# Tuning a helical minibinder against a MazG domain

The surface this binder covers is a long strip: a target helix, hydrophobic near its start and rich in glutamate and glutamine further along, plus a loop at each end. It belongs to an Actinomycetes protein containing a putative MazG NTP pyrophosphohydrolase catalytic core domain.

Target sequence: MTDDSTWETVERLKQWLDDNDGLALEMAPVMRLLKLQEEIGEAAQATMGALGANPRKGKSHTWEDAEAEVCDVILSGMVLLATLTPHAAKRFEERLGIIAERSLVANP

Starting 93-residue minibinder: SKKKEKRKRSLKKMVKLVEKNFKRFKEIIADLKDMLEASSSKKKRKSLKKLIKNNKAQKKILVLESIKYYLYVMGDDYDKDELKKLYDMKKQL

Structure prediction before any mutation:
């Protein structure tokens, strides 16, 4: 389901990070998990801001802002998975299949 | 050694990222509290209180697990200033 060129680009980005971030490779999983957590927080703020959920702040963000932050969450998650395994695309498709069977077939 | 120096640089960057995440949690919790203050719906207030509680718990986990990991990696080689930053965040829990 996920485009192979997408995962190829993610693998190249992960390799670029390995080559350029100056981090000890054994710490890359922790660092990329913390980056993902930061992106989740940004997505939460942008979405609440687009809804105007905090009346003191009003509509502080656009839905385009929220979409961009969600894309960053997805990318950060994909980079983390690529950090954990050389088979990220395969592992993702396997996991997607399990969830789809559980939700879409067994519990429609 | 070069591996030891690279490890120290990595942990310095980790502490900075933990600080960014900690600040973000505080901002999100503050936003949720503003929403709670403005809400008169009993159902919405219950949901907001749960979200605040869960975000506070995640903030606590972030700080405590970061301290554990920092000390695990650095042992006796810890940097006083970096450890102080982590413990200052712990005091705010």
């Amino acid at each position: 389901m996920t485009d192979d060129s997408t995962w190829e680009t993610v693998e190249r980005l992960k390799q670029w990070l390995d080559d350029n971030d100056g981090l000890a490779l054994e710490m890359a999983p922790v660092m990329r998990l913390l980056k993902l957590q930061e992106e989740i927080g940004e997505a939460a703020q942008a979405t609440m801001g687009a809804l105007g959920a905090n009346p003191r702040k009003g509509k502080s963000h656009t839905w385009e802002d929220a979409e961009a932050e969600v894309c960053d969450v997805i990318l950060s998650g994909m980079v983390l998975l690529a950090t954990l395994t050389p088979h990220a695309a395969k592992r993702f498709e396997e996991r997607l299949g399990i969830i789809a069977e559980r939700s879409l077939v067994a519990n429609p | 050694s070069k591996k030891k120096e690279k490890r120290k640089r990595s942990l310095k960057k980790m502490v900075k990222l933990v600080e960014k995440n900690f600040k973000r949690f505080k901002e999100i919790i503050a936003d949720l509290k503003d929403m709670l203050e403005a809400s008169s719906s009993k159902k919405k207030r219950k949901s907001l209180k749960k979200l605040i509680k869960n975000n506070k718990a995640q903030k606590k986990i972030l700080v405590l697990e970061s301290i554990k990991y920092y000390l695990y990696v650095m042992g006796d080689d810890y940097d006083k200033d970096e450890l102080k930053k982590l413990y200052d965040m712990k005091k705010q829990l």

The binder's first helix supplies most of the interface. Its Met14, Leu17 and Val18 cover target Met31 and Leu34, its middle crosses target Glu38 and Gln45, and its Asp31 and Asp34 pair with target Lys57 and Arg56. All structures and outcomes here are computed, and none has been checked by experiment. Each candidate is built from the best design so far, called the template, and compared with it.

## 1. Threonine in place of Ser10

This edit, early in the first helix, is expected to enhance affinity. Threonine keeps serine's hydrogen bond to the backbone of target Ala24 and its contact with Met27, while also reaching target Leu23 and Met31. The extra methyl group probably fills hydrophobic space without sacrificing the hydroxyl. Thr10 joins the template.

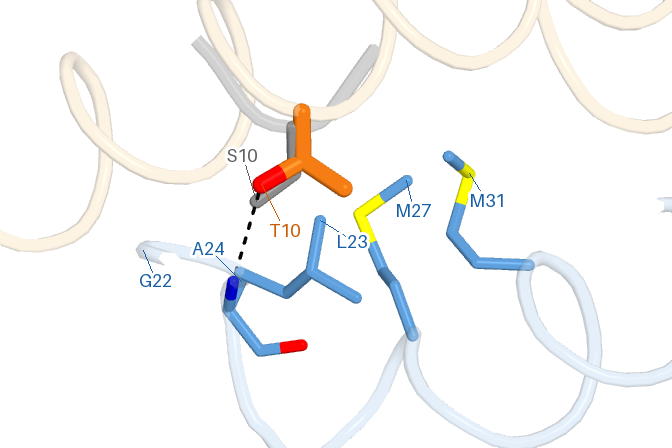
Threonine (orange) in place of Ser10 (gray), with target Leu23, Ala24, Met27 and Met31 in blue. Each close-up shows one of several predicted models, with close polar atoms joined by dashes; the discussion ignores those that don't recur across predictions.

## 2. Histidine in place of Lys13, valine of Met14, aspartate of Asn21, proline of Arg24

Predicted binding is far weaker, and the template stays. The old residues span the target from Asp21 to Gln45, but the candidate cannot be placed reliably, so only general chemistry is available as a guide. Proline may disrupt the first helix, and the new aspartate may repel target Glu38.

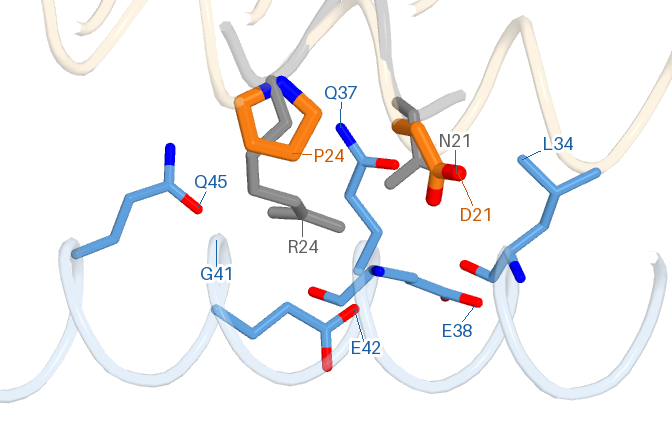
Aspartate in place of Asn21 and proline in place of Arg24, with target Leu34, Glu38, Glu42 and Gln45.

## 3. Asparagine in place of Arg24

Predicted affinity is essentially unchanged, so the edit is not kept. Arginine forms a salt bridge with target Glu42 and a hydrogen bond with Gln45, whereas asparagine only grazes them. Binder Lys20 picks up the bridge to target Glu42, which may cushion the loss.

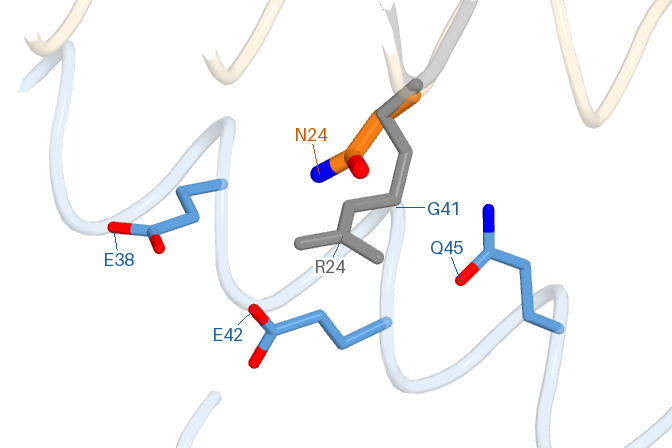
Asparagine in place of Arg24, with target Glu38, Gly41, Glu42 and Gln45.

## 4. Leucine in place of Lys6, methionine of Lys13, threonine of both Glu27 and Met35

Together these edits are expected to reduce affinity sharply, and they are dropped. Binder positions 6, 13 and 27 lose their hold, including hydrogen bonds to the target's Asp21 backbone and Gln45. Position 35 leaves target Ala53 and brushes distant Met27, suggesting that the whole binder has shifted.

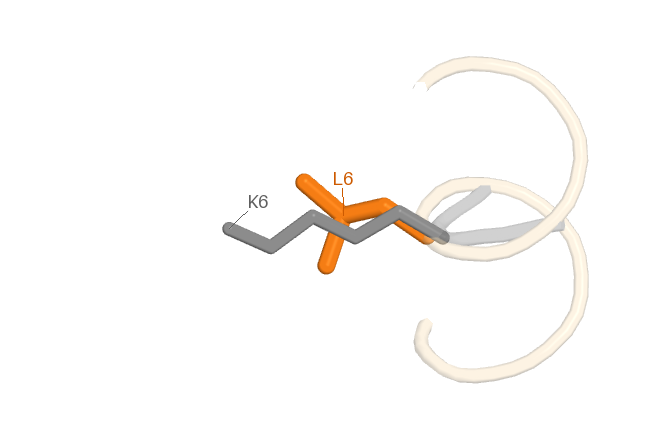
Leucine in place of Lys6, with the old binder overlaid on the new pose and no target residue near enough to draw.

## 5. Valine in place of Phe25, proline of Asp34

Predicted binding is weaker, leaving the template as it is. Valine lacks phenylalanine's contact with target Gln37. Proline rests against target Pro55 but gives up aspartate's hydrogen bond to Asn54 and salt bridge to Arg56 in that loop. Either edit could be responsible.

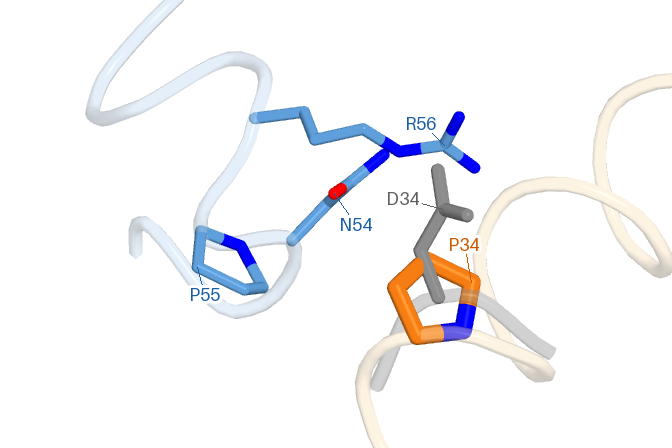
Proline in place of Asp34, with target Asn54, Pro55 and Arg56.

## 6. Leucine in place of Thr10, histidine of Lys20

Modelled affinity falls steeply, and neither edit is retained. No dependable binding geometry emerges. Leucine has no hydroxyl to offer the backbone of target Ala24, and the shorter, mostly neutral histidine is an unlikely substitute for lysine's salt bridge to target Glu38, but both explanations are inferences.

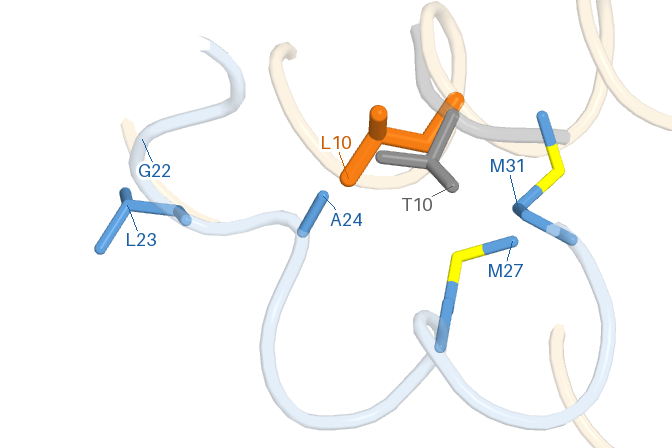
Leucine in place of Thr10, with target Leu23, Ala24, Met27 and Met31.

## 7. Tyrosine in place of Met35

The edit is expected to reduce affinity, so methionine stays. Late in the first helix, methionine lies against target Ala53; tyrosine adds target Met48 and Asn54. Elsewhere, binder Glu37 gains a salt bridge to target Arg56, while binder Arg24 loses packing against target Glu42. These contacts do not readily explain the decline.

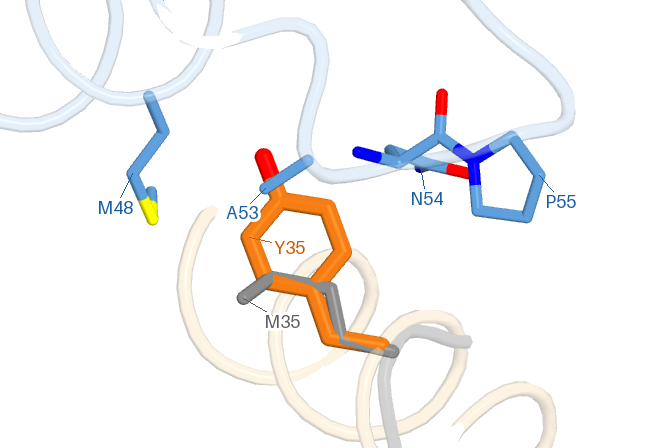
Tyrosine in place of Met35, with target Met48, Ala53, Asn54 and Pro55.

## 8. Lysine in place of Arg9, isoleucine of Arg24, threonine of Ile28, glutamate of binder Asn54

Predicted binding is about level, and the template is unchanged. Binder positions 9 and 54 make no lasting contact before or after. Ile24 trades arginine's polar bonds for packing against target Glu38 and Gly41. Thr28 only skims target Gln45, where isoleucine also covers Gly41 and Met48. Gains and losses may cancel.

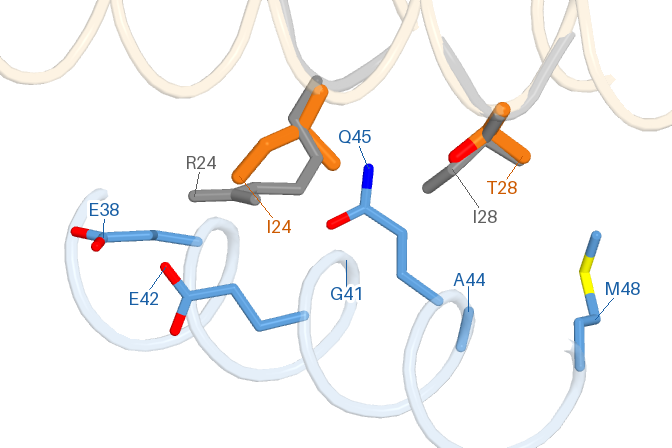
Isoleucine in place of Arg24 and threonine in place of Ile28, with target Glu38, Gly41, Gln45 and Met48.

## 9. Glutamine in place of Leu17, isoleucine of Arg24

Predicted binding is stronger, and both edits enter the template. Glutamine preserves leucine's contact with target Leu34 and adds a hydrogen bond to Glu38, plausibly suiting this border between hydrophobic and acidic surface. Ile24 gives up the salt bridge to target Glu42 and settles against Glu38 and Gly41, where glycine leaves room for a branched side chain. Neither edit is tested alone, so the credit belongs to the pair.

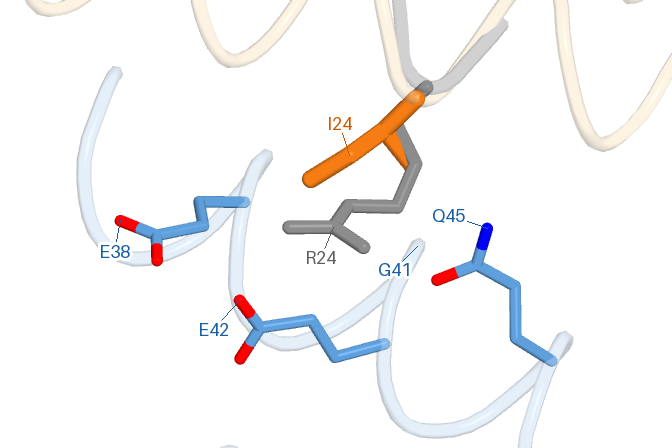
Isoleucine in place of Arg24, with target Glu38, Gly41, Glu42 and Gln45.

## 10. Tyrosine in place of Asp31

This edit is expected to reduce affinity greatly and is set aside. Aspartate hydrogen-bonds to target Asn54 and pairs with Lys57. Tyrosine spreads over that loop and bonds to the backbone of target Met48 and Asn54, but forfeits the salt bridge. A compact negative charge appears to matter more here than added surface.

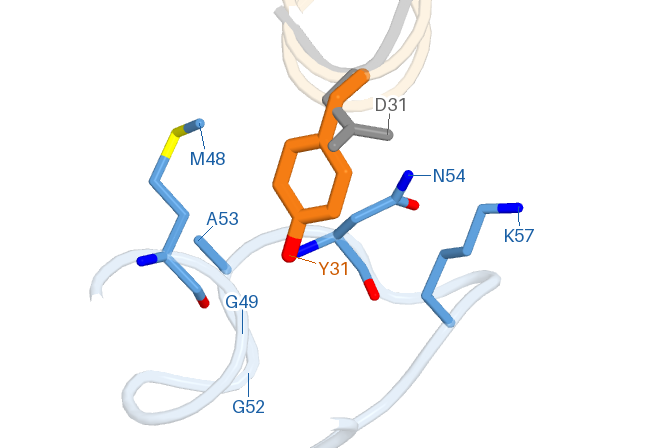
Tyrosine in place of Asp31, with target Met48, Ala53, Asn54 and Lys57.

## 11. Alanine in place of Leu11, leucine of Lys13, glutamate of Gln58, lysine of Tyr72

The combination is expected to enhance affinity and becomes the template. Ala11 lightly touches target Met27, where leucine has no lasting contact. Leu13 exchanges a hydrogen bond to the backbone of target Asp21 for glancing contact with Leu23 and Met31. Positions 58 and 72, in the binder's second helix, remain out of steady contact.

Elsewhere, binder Arg9 bonds to the backbone of target Gly22, and binder Thr10 and Val18 regain packing against target Met31 and Leu34. The helix may seat better, though no single edit can be credited.

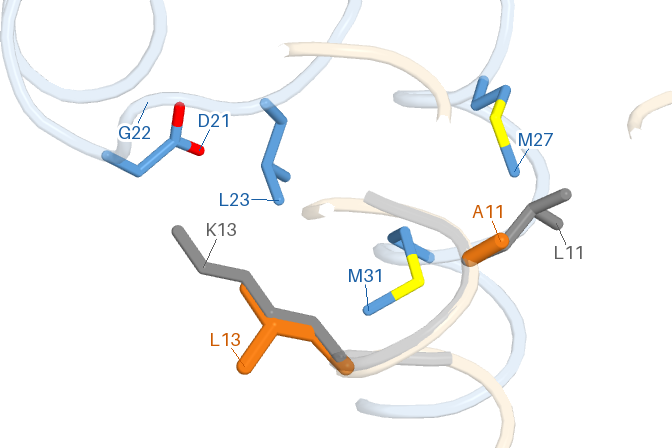
Leucine in place of Lys13 and alanine in place of Leu11, with target Asp21, Leu23, Met27 and Met31.

## 12. Valine in place of Leu13, serine of Ile24

This pair weakens predicted binding and is not carried forward. Valine sits against target Leu23 and Met31 more firmly than leucine does, but serine loses isoleucine's packing against target Glu38 and Gly41. Binder Ile28 also loses target Gln45 and Met48, so a looser middle of the interface may outweigh any gain.

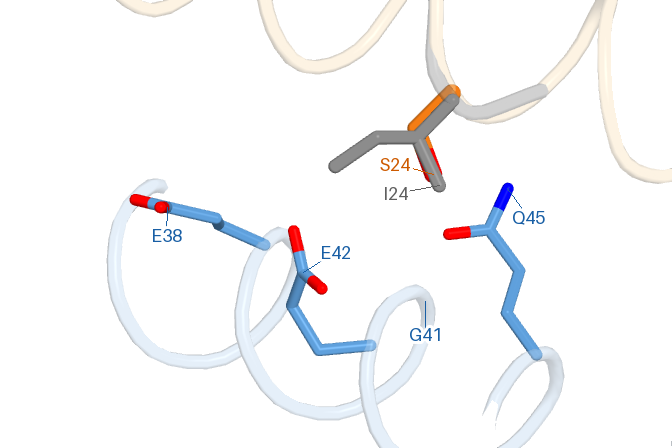
Serine in place of Ile24, with target Glu38, Gly41, Glu42 and Gln45.

## 13. Phenylalanine in place of Asn21, leucine of Met35

Predicted binding is much weaker, so the template holds. Phenylalanine contacts target Gln37 and Glu38 but cannot reproduce asparagine's hydrogen bonds to target Gln37 and the Leu34 backbone. Binder Lys20 loses its salt bridge too. Leucine only brushes target Met48 and Ala53, whereas methionine rests on Ala53 and Asn54. Both sites may contribute.

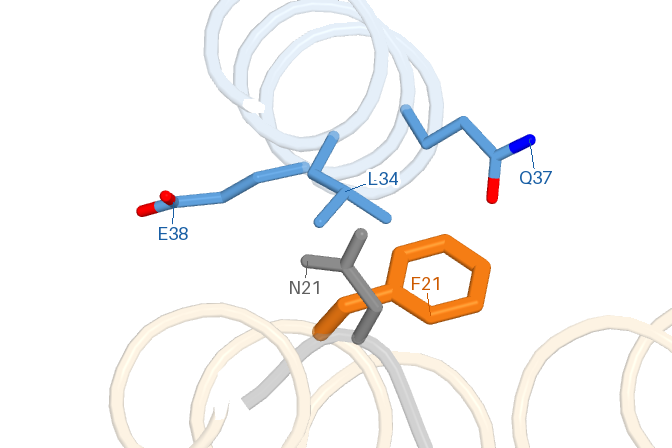
Phenylalanine in place of Asn21, with target Leu34, Gln37 and Glu38.

## 14. Aspartate in place of Glu82

The edit makes no appreciable difference to predicted affinity and is not adopted. That fits a position in the binder's third helix where the charge is preserved and neither side chain engages the target.

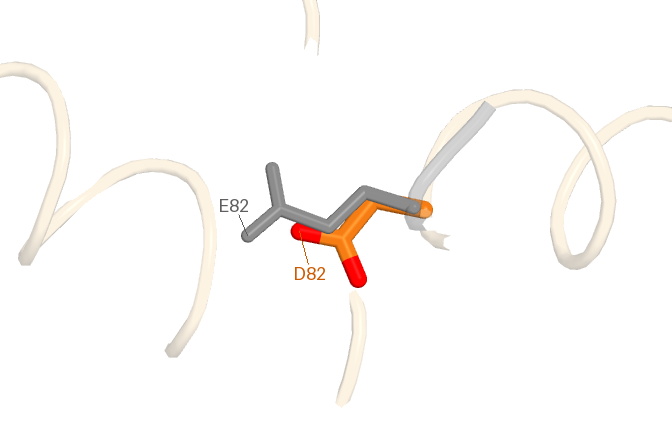
Aspartate in place of Glu82, with no target residue close enough to show.

## 15. Leucine in place of Ile28, serine of Asp31

These edits are expected to reduce affinity, and both are left behind. Leucine keeps target Gln45 but trades Gly41 and Met48 for Ala44, so branching may matter even at equal size. Serine retains the hydrogen bond to target Asn54 without the salt bridge to Lys57, echoing the lost charge in candidate 10.

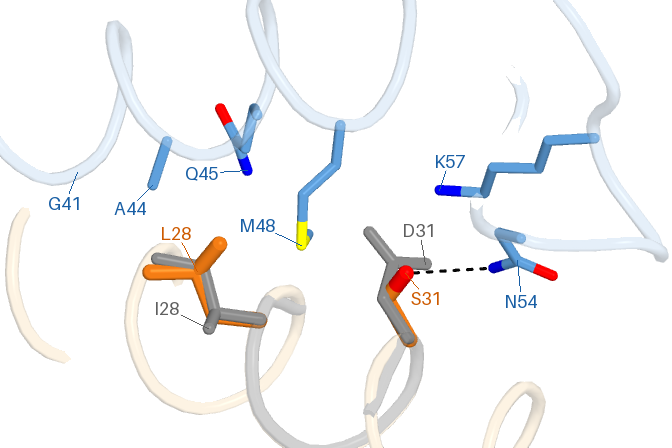
Leucine in place of Ile28 and serine in place of Asp31, with target Ala44, Gln45, Met48, Asn54 and Lys57.

## 16. Leucine in place of Arg9, tryptophan of both Gln17 and Leu62, tyrosine of Val18

A large drop in predicted affinity rules this candidate out. Its position on the target is too uncertain to read contacts from. In the template, Gln17, Val18 and second-helix Leu62 all border target Leu34, so aromatic rings there may crowd one another. Leucine also lacks the polar group that Arg9 can offer target Gly22.

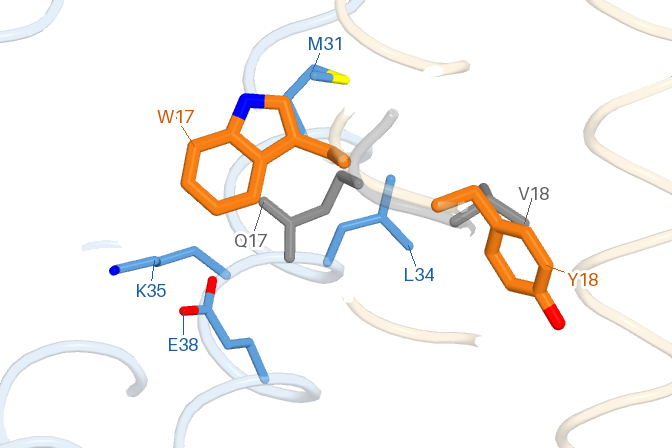
Tryptophan in place of Gln17 and tyrosine in place of Val18, with target Met31, Leu34, Lys35 and Glu38.

## 17. Aspartate in place of Arg7, leucine of Gln17

Predicted binding is far weaker, and the edits are discarded. Arginine only grazes target Glu26, but aspartate brings a like charge close to it. Leucine contacts target Met31 instead of Leu34 and loses the hydrogen bond to Glu38. Since earlier templates tolerate Leu17, repulsion may add to the damage.

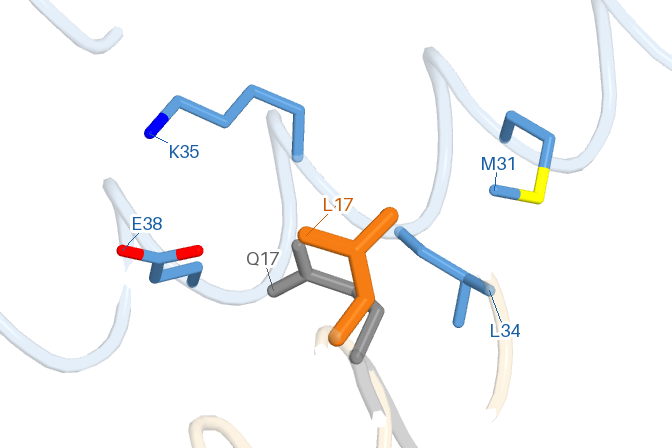
Leucine in place of Gln17, with target Met31, Leu34, Lys35 and Glu38.

## 18. Tryptophan in place of Met14

On its own, this edit is expected to reduce affinity markedly, so Met14 remains. Methionine contacts target Met31, and tryptophan extends to Val30 and Leu34. However, binder Arg9, Thr10 and Val18 lose their respective contacts with target Gly22, Met31 and Leu34. The rigid ring probably displaces its neighbours.

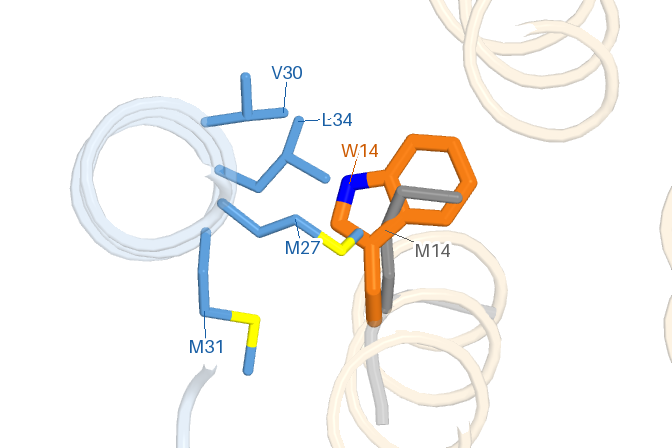
Tryptophan in place of Met14, with target Met27, Val30, Met31 and Leu34.

## 19. Isoleucine in place of Arg9, serine of Gln17, tyrosine of both Lys20 and Val73

Modelled binding is weaker, and the template stands. Tyr20 hydrogen-bonds to target Glu42, while second-helix Tyr73 keeps target Met27 and adds a bond to Glu26. Gone are the hydrogen bonds from Arg9 to target Gly22 and from Gln17 to target Glu38, along with binder Lys20's salt bridge. The new bonds apparently do not compensate.

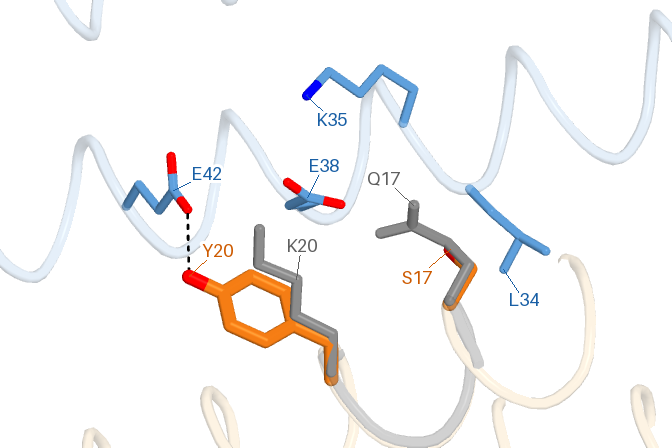
Serine in place of Gln17 and tyrosine in place of Lys20, with target Leu34, Lys35, Glu38 and Glu42.

## The best design and what the target wants

Candidate 11 is the best overall, with far stronger predicted binding than the starting design. It carries Thr10, Ala11, Leu13, Gln17, Ile24, Glu58 and Lys72.

Final sequence: SKKKEKRKRTAKLMVKQVEKNFKIFKEIIADLKDMLEASSSKKKRKSLKKLIKNNKAEKKILVLESIKYYLKVMGDDYDKDELKKLYDMKKQL

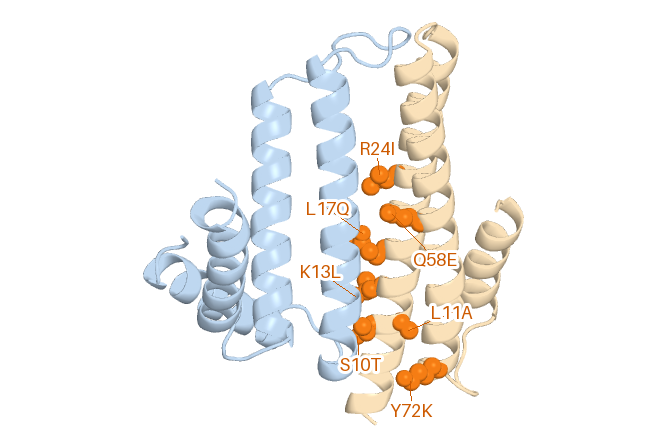
The final complex, with the target pale blue, the binder pale orange and side chains that differ from the start as orange spheres.

The predictions favor a long helix whose chemistry changes along with the strip beneath it. Over the target's hydrophobic Leu23, Met27, Met31 and Leu34, they favor moderate sizes: threonine at binder position 10 for packing and a backbone hydrogen bond, flexible methionine at 14, and valine at 18. Binder Tyr69 and Val73 help cover target Met27.

In the middle, the preferred pattern is amides at binder positions 17 and 21 and a positive charge at 20, facing target Gln37 and Glu38. Isoleucines at 24 and 28 cover target Gly41, although position 24 tolerates some variety. At the far loop, the predictions favor aspartates at binder positions 31 and 34 opposite target Lys57 and Arg56, with methionine at binder position 35. The preferences at 10, 14, 31 and 35 have support from single edits; the others are less certain.

The predictions argue against large aromatics at 14, 31 and 35 and, more tentatively, against proline in the first helix, acid beside target Glu26, and losing the polar bonds around target Glu38. Extra contact from a larger side chain deserves caution when it displaces an existing salt bridge or a neighbour's packing.